A nanobody against a DUF3592 domain-containing protein

The starting design was a 117-residue nanobody, modelled with its three binding loops (CDR1, CDR2 and CDR3) across the strands and adjoining helices of a DUF3592 domain-containing protein from an Acidobacteriota bacterium. All structures were computed, and every statement about binding is a prediction from a modelled interface rather than a measurement.

Target sequence: MQKSFFRRLVDKILRRNSEDEYRKWLLRYGRVVEGRVIDADDESLNTTTIYYCYHISNVRYESSQLLTPEQGLHRAKYFPGAAVSVRFDPRYPGRAVVE

Starting nanobody: QVQLAESGGGLVQPGGSLRLSCSASGGFFDFPKYGWYRQAPGKQRELVASIGNYSPDGTNYADSVKGRFTISRDNVEKRVYLEMNNLKPEDTAVYYCNAKRFFQRYWGQGTQVTVSS

Structure prediction before any mutation:
Amino acid sequence: MQKSFFRRLVDKILRRNSEDEYRKWLLRYGRVVEGRVIDADDESLNTTTIYYCYHISNVRYESSQLLTPEQGLHRAKYFPGAAVSVRFDPRYPGRAVVE
Amino acid sequence: QVQLAESGGGLVQPGGSLRLSCSASGGFFDFPKYGWYRQAPGKQRELVASIGNYSPDGTNYADSVKGRFTISRDNVEKRVYLEMNNLKPEDTAVYYCNAKRFFQRYWGQGTQVTVSS
């Protein structure tokens, strides 16, 4: 009913805040490894997704990230072939962000 | 061979809600990126929403759907969802599920969403 609509709106806001906090946590507490950008595409005029890989103890991980607005200002750092700094969660190494 | 299947489309009145689902079968399932795209008659296919794999910064929405649509993914069930609220006639389109991995792009067959009185 009416509460169901407002509750979904509130849950959406809470979920977004949780995701922002996890990125901050990874940037602060995540372990660092060198990764490599393999592919990139523009989803729209102002959005670029990079696809990258990294290795931890001979295990290969593949992930993607939408470039933040700040990272977009420095897109030359993220072209296919580029080396990147990857912050990952050692408990779940597939969970990562690119600096 | 990966296959994507959409479901949940249909006819709905303006202001209504629909939830689209996309399932992946036949191979690799942990795609770095999933997305929903739509194409209305006479228009180009456009991004609606996209979501990364466990990444806190992988979610993107078209401006026209922000605040109304929510993308999510369930990596255990290998499903991607698009929750659509407050639907408008201009949301009428065929909606396509998309999965992306290094140089690989997979598309579903599409599901029709029609918003009309």
């Amino acid at each position: 009913m009416q509460k169901s609509f407002f509750r979904r709106l509130v849950d959406k806001i809470l979920r977004r805040n949780s995701e922002d906090e996890y990125r901050k946590w990874l940037l602060r507490y995540g372990r660092v490894v060198e990764g490599r950008v393999i592919d990139a595409d523009d989803e729209s005029l102002n959005t670029t997704t990079i696809y990258y890989c990294y290795h931890i103890s001979n295990v290969r991980y593949e992930s993607s990230q939408l470039l933040t607005p700040e990272q977009g200002l420095h897109r030359a750092k993220y072209f296919p072939g580029a080396a990147v700094s990857v912050r990952f969660d050692p408990r779940y190494p597939g969970r990562a962000v690119v600096e | 061979q990966v296959q994507l299947a959409e479901s949940g489309g249909g006819l709905v009145q303006p202001g209504g809600s629909l939830r689209l689902s996309c399932s992946a079968s036949g191979g690799f399932f942990d795609f770095p990126k999933y997305g929903w795209y739509r194409q209305a008659p006479g228009k180009q296919r456009e991004l609606v929403a996209s979501i990364g794999n466990y990444s806190p910064d992988g979610t993107n929405y078209a401006d026209s759907v922000k605040g109304r649509f929510t993308i999510s993914r369930d990596n255990v069930e290998k499903r991607v969802y698009l929750e659509m609220n407050n639907l408008k006639p201009e949301d009428t389109a065929v909606y396509y599920c998309n999965a992306k991995r290094f140089f690989q792009r997979y598309w579903g067959q599409g599901t029709q969403v029609t918003v009309s009185s």

Residues are numbered sequentially along each chain, not by an antibody scheme. CDR1 lay against target Y51 and S63, while CDR2 reached the helix bearing target E19, Y22 and R23. The binder's K33, K100, R101 and R105 formed salt bridges with an acidic surface made of target D39, D41, E43 and E62.

The first candidate changed the binder's K to L at position 33, S to M at 50 and N to K at 53. K33 had paired with target E43 and touched T49 and Y51, S50 had hydrogen-bonded to E43, and N53 had no steady partner. For predicted binding, the combination was highly detrimental. No reliable pose emerged, possibly because the target's E43 lost polar partners to hydrophobic side chains.

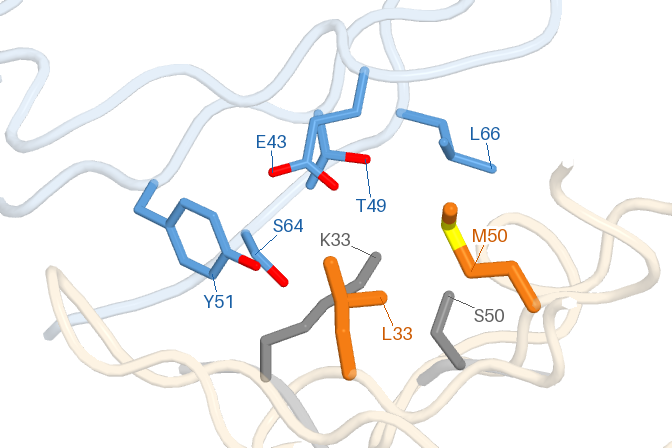
K to L at 33 and S to M at 50 near target E43, T49 and Y51, with old side chains gray, new ones orange and target residues blue. Each close-up shows one of several predicted models, with close polar atoms joined by dashes; only those that persist from model to model count as bonds in the text.

The next candidate changed Y to H at position 54, D to L at 57 and F to N at 102. Y54 had rested on target R95, D57 had paired with target R23, and F102 had covered target I38, Y51, Y52, C53 and E62. Predicted association was favored over the start, and this became the working design. H54 still met R95, while L57 lay against target R23 and Q65 and made a backbone-to-backbone hydrogen bond with L66. N102 kept only I38. Binder N53 gained hydrogen bonds to target E62 and S63, and target D39 exchanged its bonds to binder F103 and R105 for a salt bridge with K100. The loops may have settled better, but no single mutation could be credited.

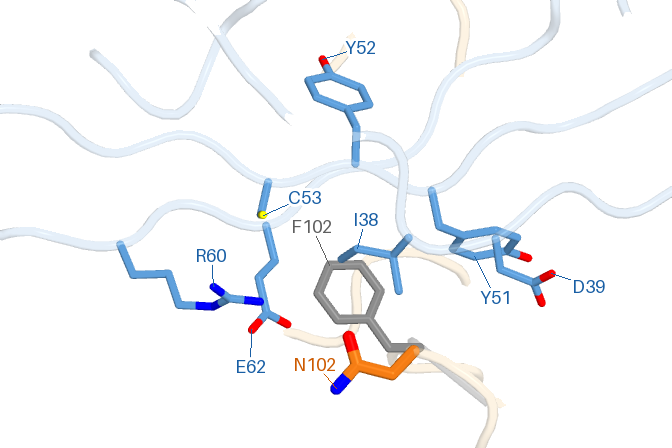
F to N at 102 near target I38, Y51 and E62.

L to H at position 57 then replaced the leucine touching target R23, Q65 and L66. Predicted affinity increased relative to the working design, and the mutation was carried forward. H57 made a backbone hydrogen bond with target E19, and binder S55 came against target Y22. The benefit may have come from seating CDR2 closer to the helix.

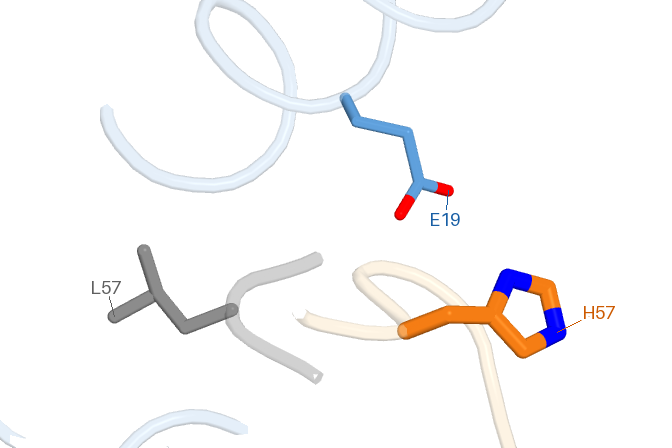
L to H at 57 beside target E19, with the old binder laid onto the new pose.

Another candidate combined P to H at position 32, K to W at 33 and H to D at 54. On the target, P32 had touched Y51 and E62 through S64, K33 had paired with E43, and H54 had met G94 and R95. The computed verdict was greatly reduced binding. The binder could not be placed with confidence, perhaps because larger rings crowded the strands while a salt bridge disappeared.

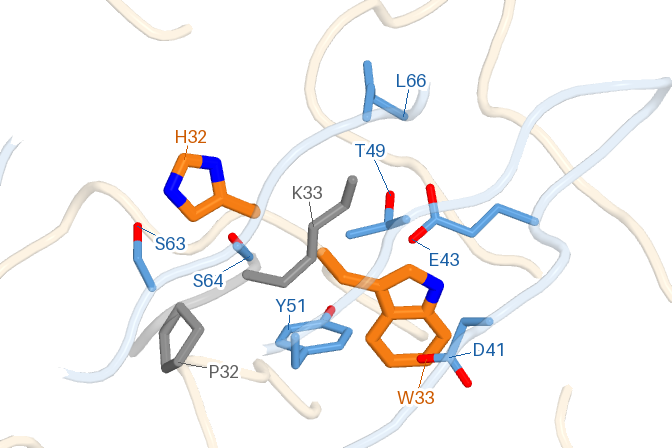
K to W at 33 and P to H at 32 near target E43, Y51 and S63.

P to K at position 32 came with P to Y at 56 and K to M at 100. P32 had sat on the target's strands, P56 among its Y22, R23, L26 and V97, and K100 against its D39, D41 and Y51. This mutant was expected to bind far less avidly than the working design. In an altered pose, K32 paired with target D41, Y56 met target L66, and M100 had no steady contact. The replaced residues had probably helped fix the binder's orientation.

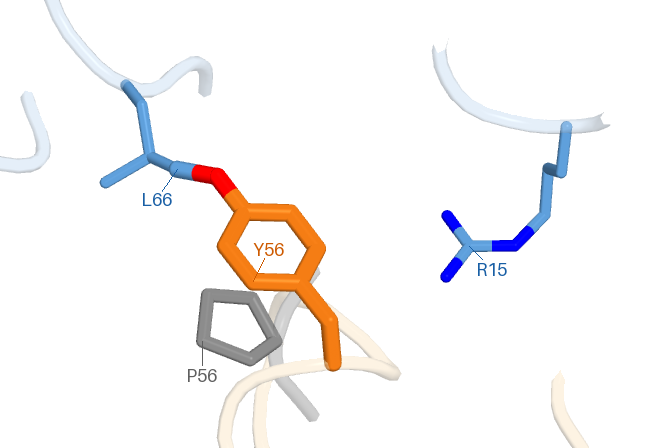
P to Y at 56 near target R15 and L66, with the old binder laid onto the new pose.

S to H at position 55 replaced a serine that hydrogen-bonded to target E19 and touched Y22. As far as modelled binding went, the mutation was about neutral, and it was not kept. H55 preserved those contacts and also leaned on E19, suggesting that a larger polar residue could do the same job.

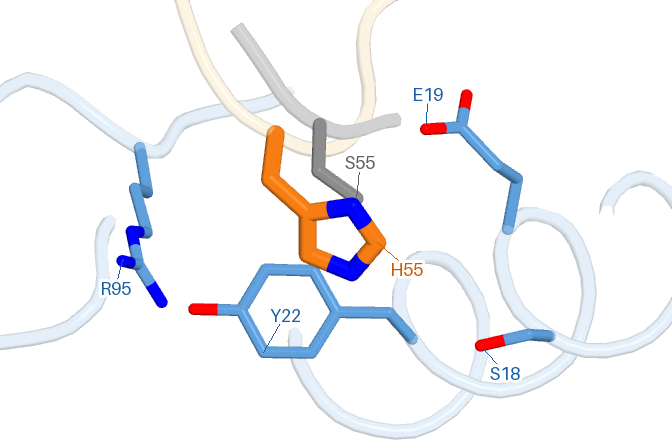
S to H at 55 near target E19 and Y22.

The next candidate carried S to V at position 50, S to G at 55 and K to Y at 100. The serines had bonded to target E43 and E19 respectively, and the lysine to target D39 and D41. Predicted association was strongly disfavored relative to the working design. No dependable pose was found, plausibly because each mutation weakened the pairing with an acidic target residue.

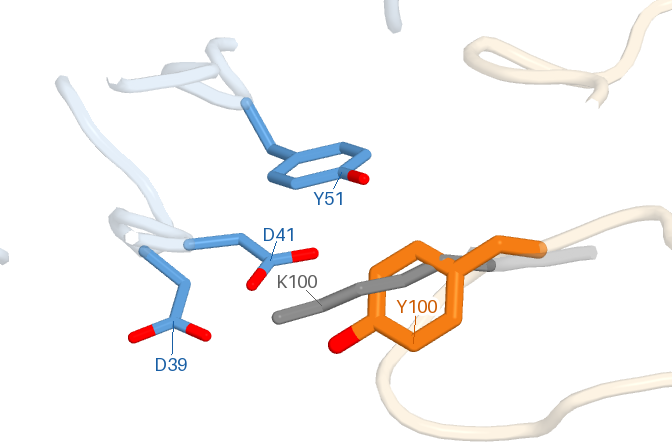
K to Y at 100 near target D39, D41 and Y51.

S to D at positions 50 and 55, with P to F at 56, altered the partners of target E43, E19 and the patch around Y22. Computed affinity fell far below that of the working design, and the placement was uncertain. The new carboxylates may have repelled the target's glutamates, although the bulk of F56 could also have contributed.

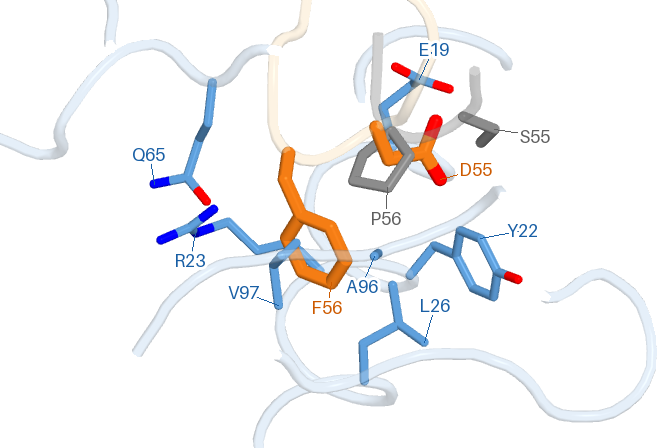
P to F at 56 and S to D at 55 near target E19 and Y22, with the variant laid onto the earlier pose.

N to T at position 53 was tried with P to I at 56 and H to Y at 57. N53 had bonded to target E62 and S63, P56 had filled the patch by target Y22, and H57 had bonded to target E19. The prediction was sharply reduced binding. With no trustworthy pose the cause remained unclear, though branched side chains may have reshaped CDR2.

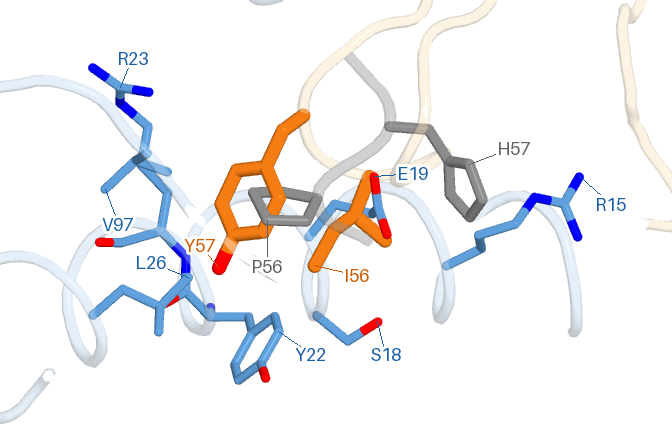
P to I at 56 and H to Y at 57 near target E19, Y22 and R23, with the variant laid onto the earlier pose.

A further candidate changed S to Y at position 50, P to R at 56 and G to S at 58. S50 had bonded to target E43, P56 had lain by target Y22 and R23, and G58 had only grazed target E19 and L66. The mutant was expected to bind much less avidly than the working design. It found no settled pose, and an arginine close to the target's R23 was one possible cause.

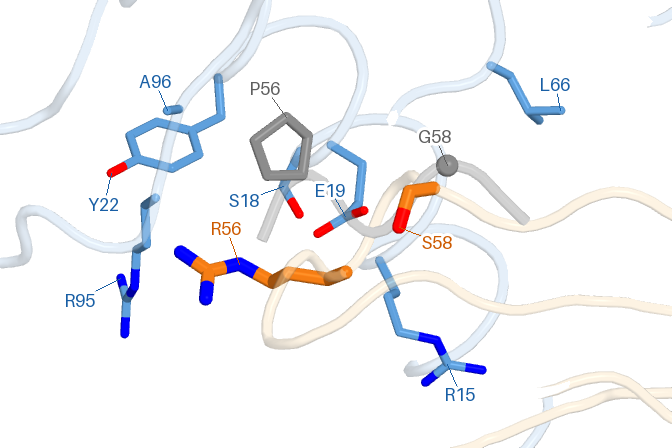
P to R at 56 and G to S at 58 near target E19, Y22 and L66, with the variant laid onto the earlier pose.

K to W at position 33, N to R at 53 and S to G at 55 replaced polar partners of target E43, S63 and E19 respectively. For predicted binding, these mutations were severely detrimental. The model gave no firm placement, consistent with added bulk and lost hydrogen bonds.

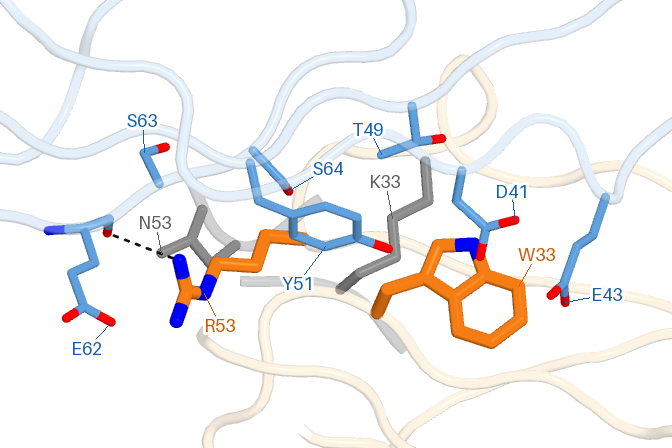
K to W at 33 and N to R at 53 near target E43, Y51 and E62.

N to H at position 53 was tested alone, replacing the amide that bonded to target S63 and the backbone of E62. Modelled association was heavily disfavored relative to the working design, and no reliable pose remained. Histidine can also form hydrogen bonds, so the site probably depended on asparagine's size and geometry.

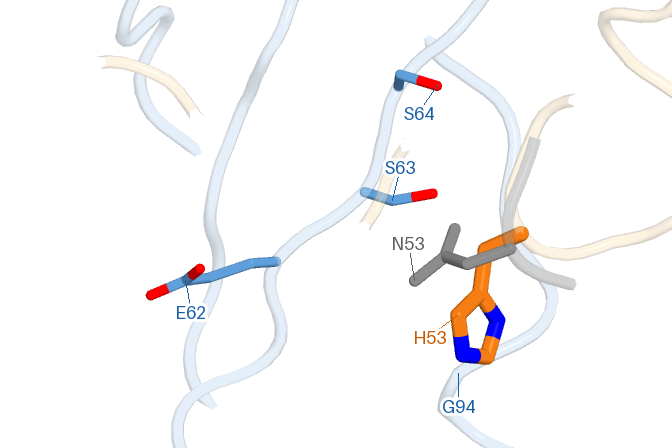
N to H at 53 near target E62 and S63, with the variant laid onto the earlier pose.

The following candidate changed H to L at position 57, G to W at 58 and F to H at 103. H57 had bonded to target E19, G58 had scarcely reached target E19 and L66, and F103 had rested on target D39. Predicted affinity rose, and this became the working design. L57 retained the backbone bond to E19. W58 spread over target T49, S64, Q65 and L66 and hydrogen-bonded to S64, while H103 bonded to target D39 and the backbone of I38. Target E43 gained binder Y37 and R105 as partners in place of S50, while binder K33 lost its packing against T49 and N53 its bond to E62. Filling the space beside the glycine and offering D39 a polar ring may both have helped.

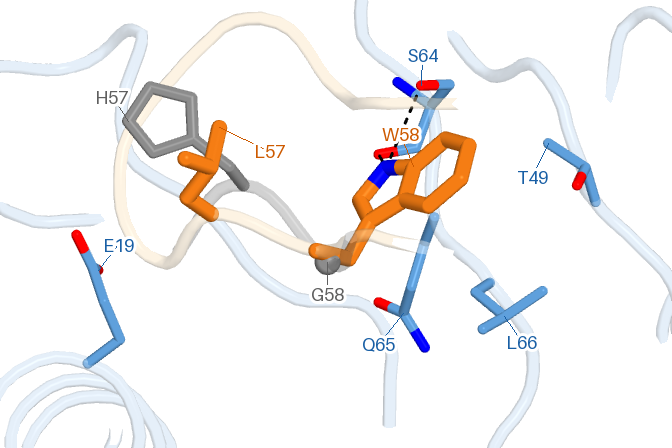
G to W at 58 and H to L at 57 near target E19, S64 and L66.

W to V at position 58 replaced the indole lying across target T49 and S64 through L66. The computed verdict was greatly reduced binding, with no well-defined pose. Valine presumably lacked the reach, flat surface and hydrogen-bond donor of tryptophan. Since glycine had been tolerated earlier, valine's branching may also have strained the loop.

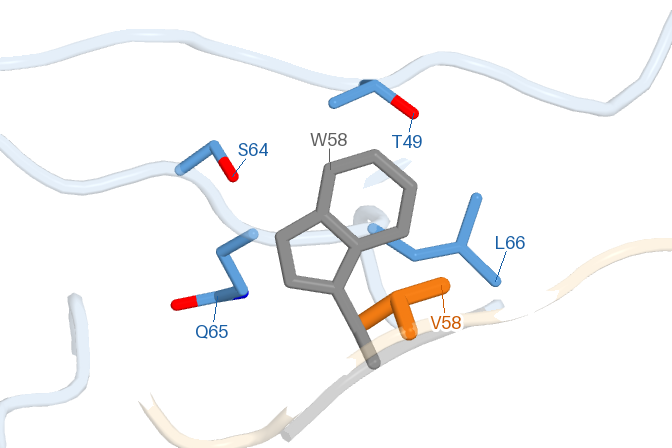
W to V at 58 near target T49, S64, Q65 and L66.

L to T at position 57 exchanged the leucine resting on target E19 for a smaller, polar residue. The mutant was expected to bind about as well as the working design, which was retained. T57 made backbone hydrogen bonds with target E19 and R23, suggesting that leucine's hydrophobic contact was dispensable.

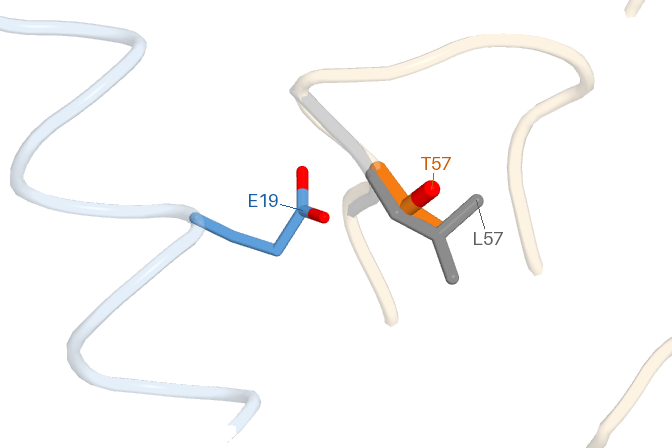
L to T at 57 beside target E19.

S to T at position 55 came with L to M at 57 and R to F at 101. On the target, S55 had contacted E19, Y22 and R95, L57 had met E19, and R101 had paired with E62. In terms of predicted binding, the set was highly detrimental. No convincing pose emerged, and either the missing salt bridge or crowding in CDR2 could have been responsible.

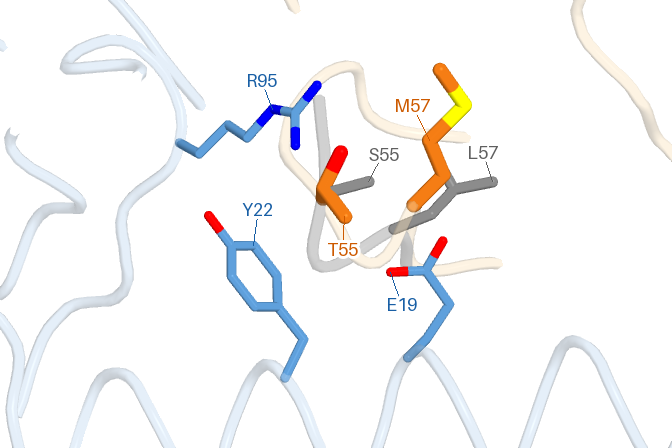
S to T at 55 and L to M at 57 near target E19, Y22 and R95, with the variant laid onto the earlier pose.

L to I at position 57, W to F at 58 and R to P at 101 altered partners of target E19, S64 and E62 respectively. Predicted association was strongly disfavored relative to the working design, and the placement was unresolved. Phenylalanine lacks the indole's hydrogen-bond donor, and proline removes a charge while constraining the backbone, so several causes were plausible.

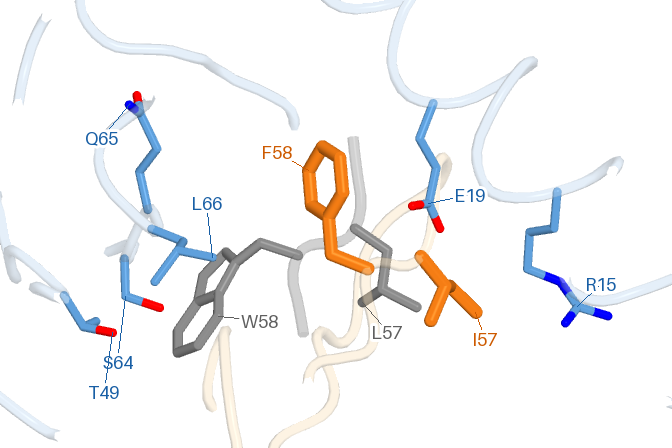
W to F at 58 and L to I at 57 near target E19, S64 and L66.

P to D at position 56 replaced the ring nestled among target Y22, R23, L26 and V97. Computed affinity decreased relative to the working design. D56 touched only Y22, and binder Y37 and S55 lost contact with target E43 and Y22 respectively, although binder N53 and H54 gained contacts. A carboxylate probably suited this largely nonpolar patch poorly.

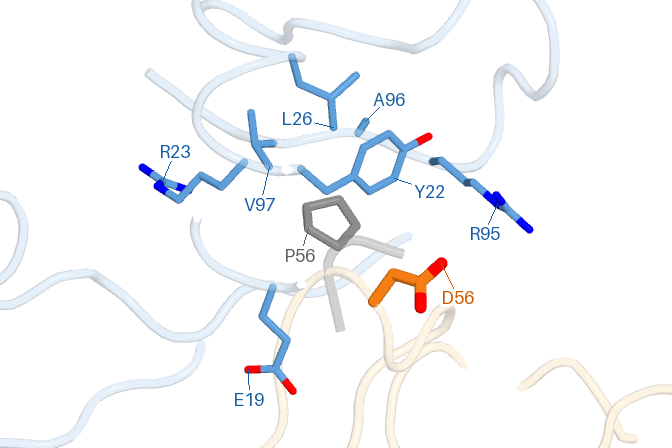
P to D at 56 near target Y22, R23, L26 and V97.

L to D at position 57 restored the starting residue where leucine had contacted target E19. The predicted verdict was much weaker binding. D57 made a backbone hydrogen bond with target R15, without recovering its original salt bridge to R23. Binder S55 slipped from target Y22, and P56 from R23 and L26, despite new bonds on the strands. Because histidine, leucine and threonine had all been accommodated, repulsion from the target's E19 was a likely explanation.

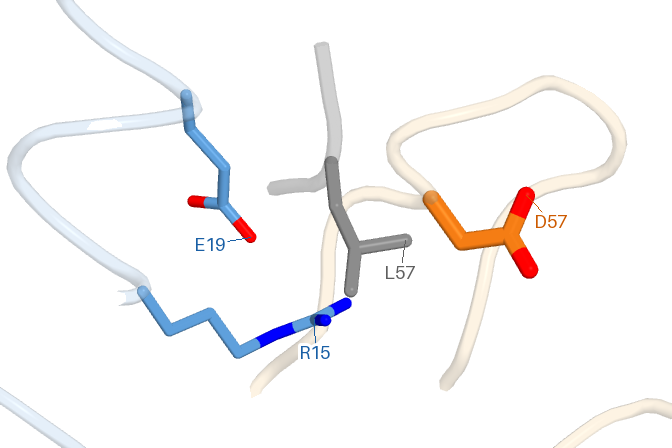
L to D at 57 near target R15 and E19.

The best design overall was the candidate that introduced W58 and H103, and its predicted binding was far better than that of the start, with a confidently modelled interface. It carried Y to H at position 54, D to L at 57, G to W at 58, F to N at 102 and F to H at 103.

Final nanobody: QVQLAESGGGLVQPGGSLRLSCSASGGFFDFPKYGWYRQAPGKQRELVASIGNHSPLWTNYADSVKGRFTISRDNVEKRVYLEMNNLKPEDTAVYYCNAKRNHQRYWGQGTQVTVSS

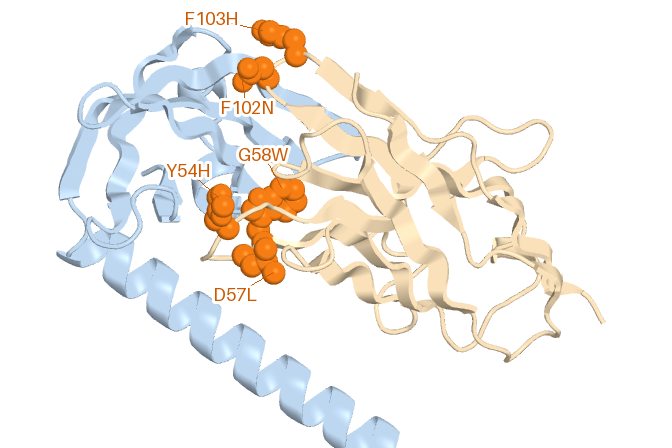
The final complex, with the target pale blue, the binder pale orange and side chains that differ from the start as orange spheres.

For this target, the predictions favored a binder that met the acidic strands with positive charge at K33, K100, R101 and R105 and with hydrogen-bonding groups at Y37, N102 and H103, while P32 rested beside target S63. Those preferences came from contacts and combined mutations. Single mutations gave firmer support in CDR2, favoring a compact amide at 53, proline at 56 against the patch around target Y22, and tryptophan at 58 across target S64 through L66. Position 55 accepted serine or histidine, and position 57 accepted leucine, threonine or histidine, with histidine ahead of leucine before W58 and H103 arrived. The predictions argued against aspartate at 56 or 57, histidine at 53, valine at 58, and combinations that stripped the target's carboxylates of their partners.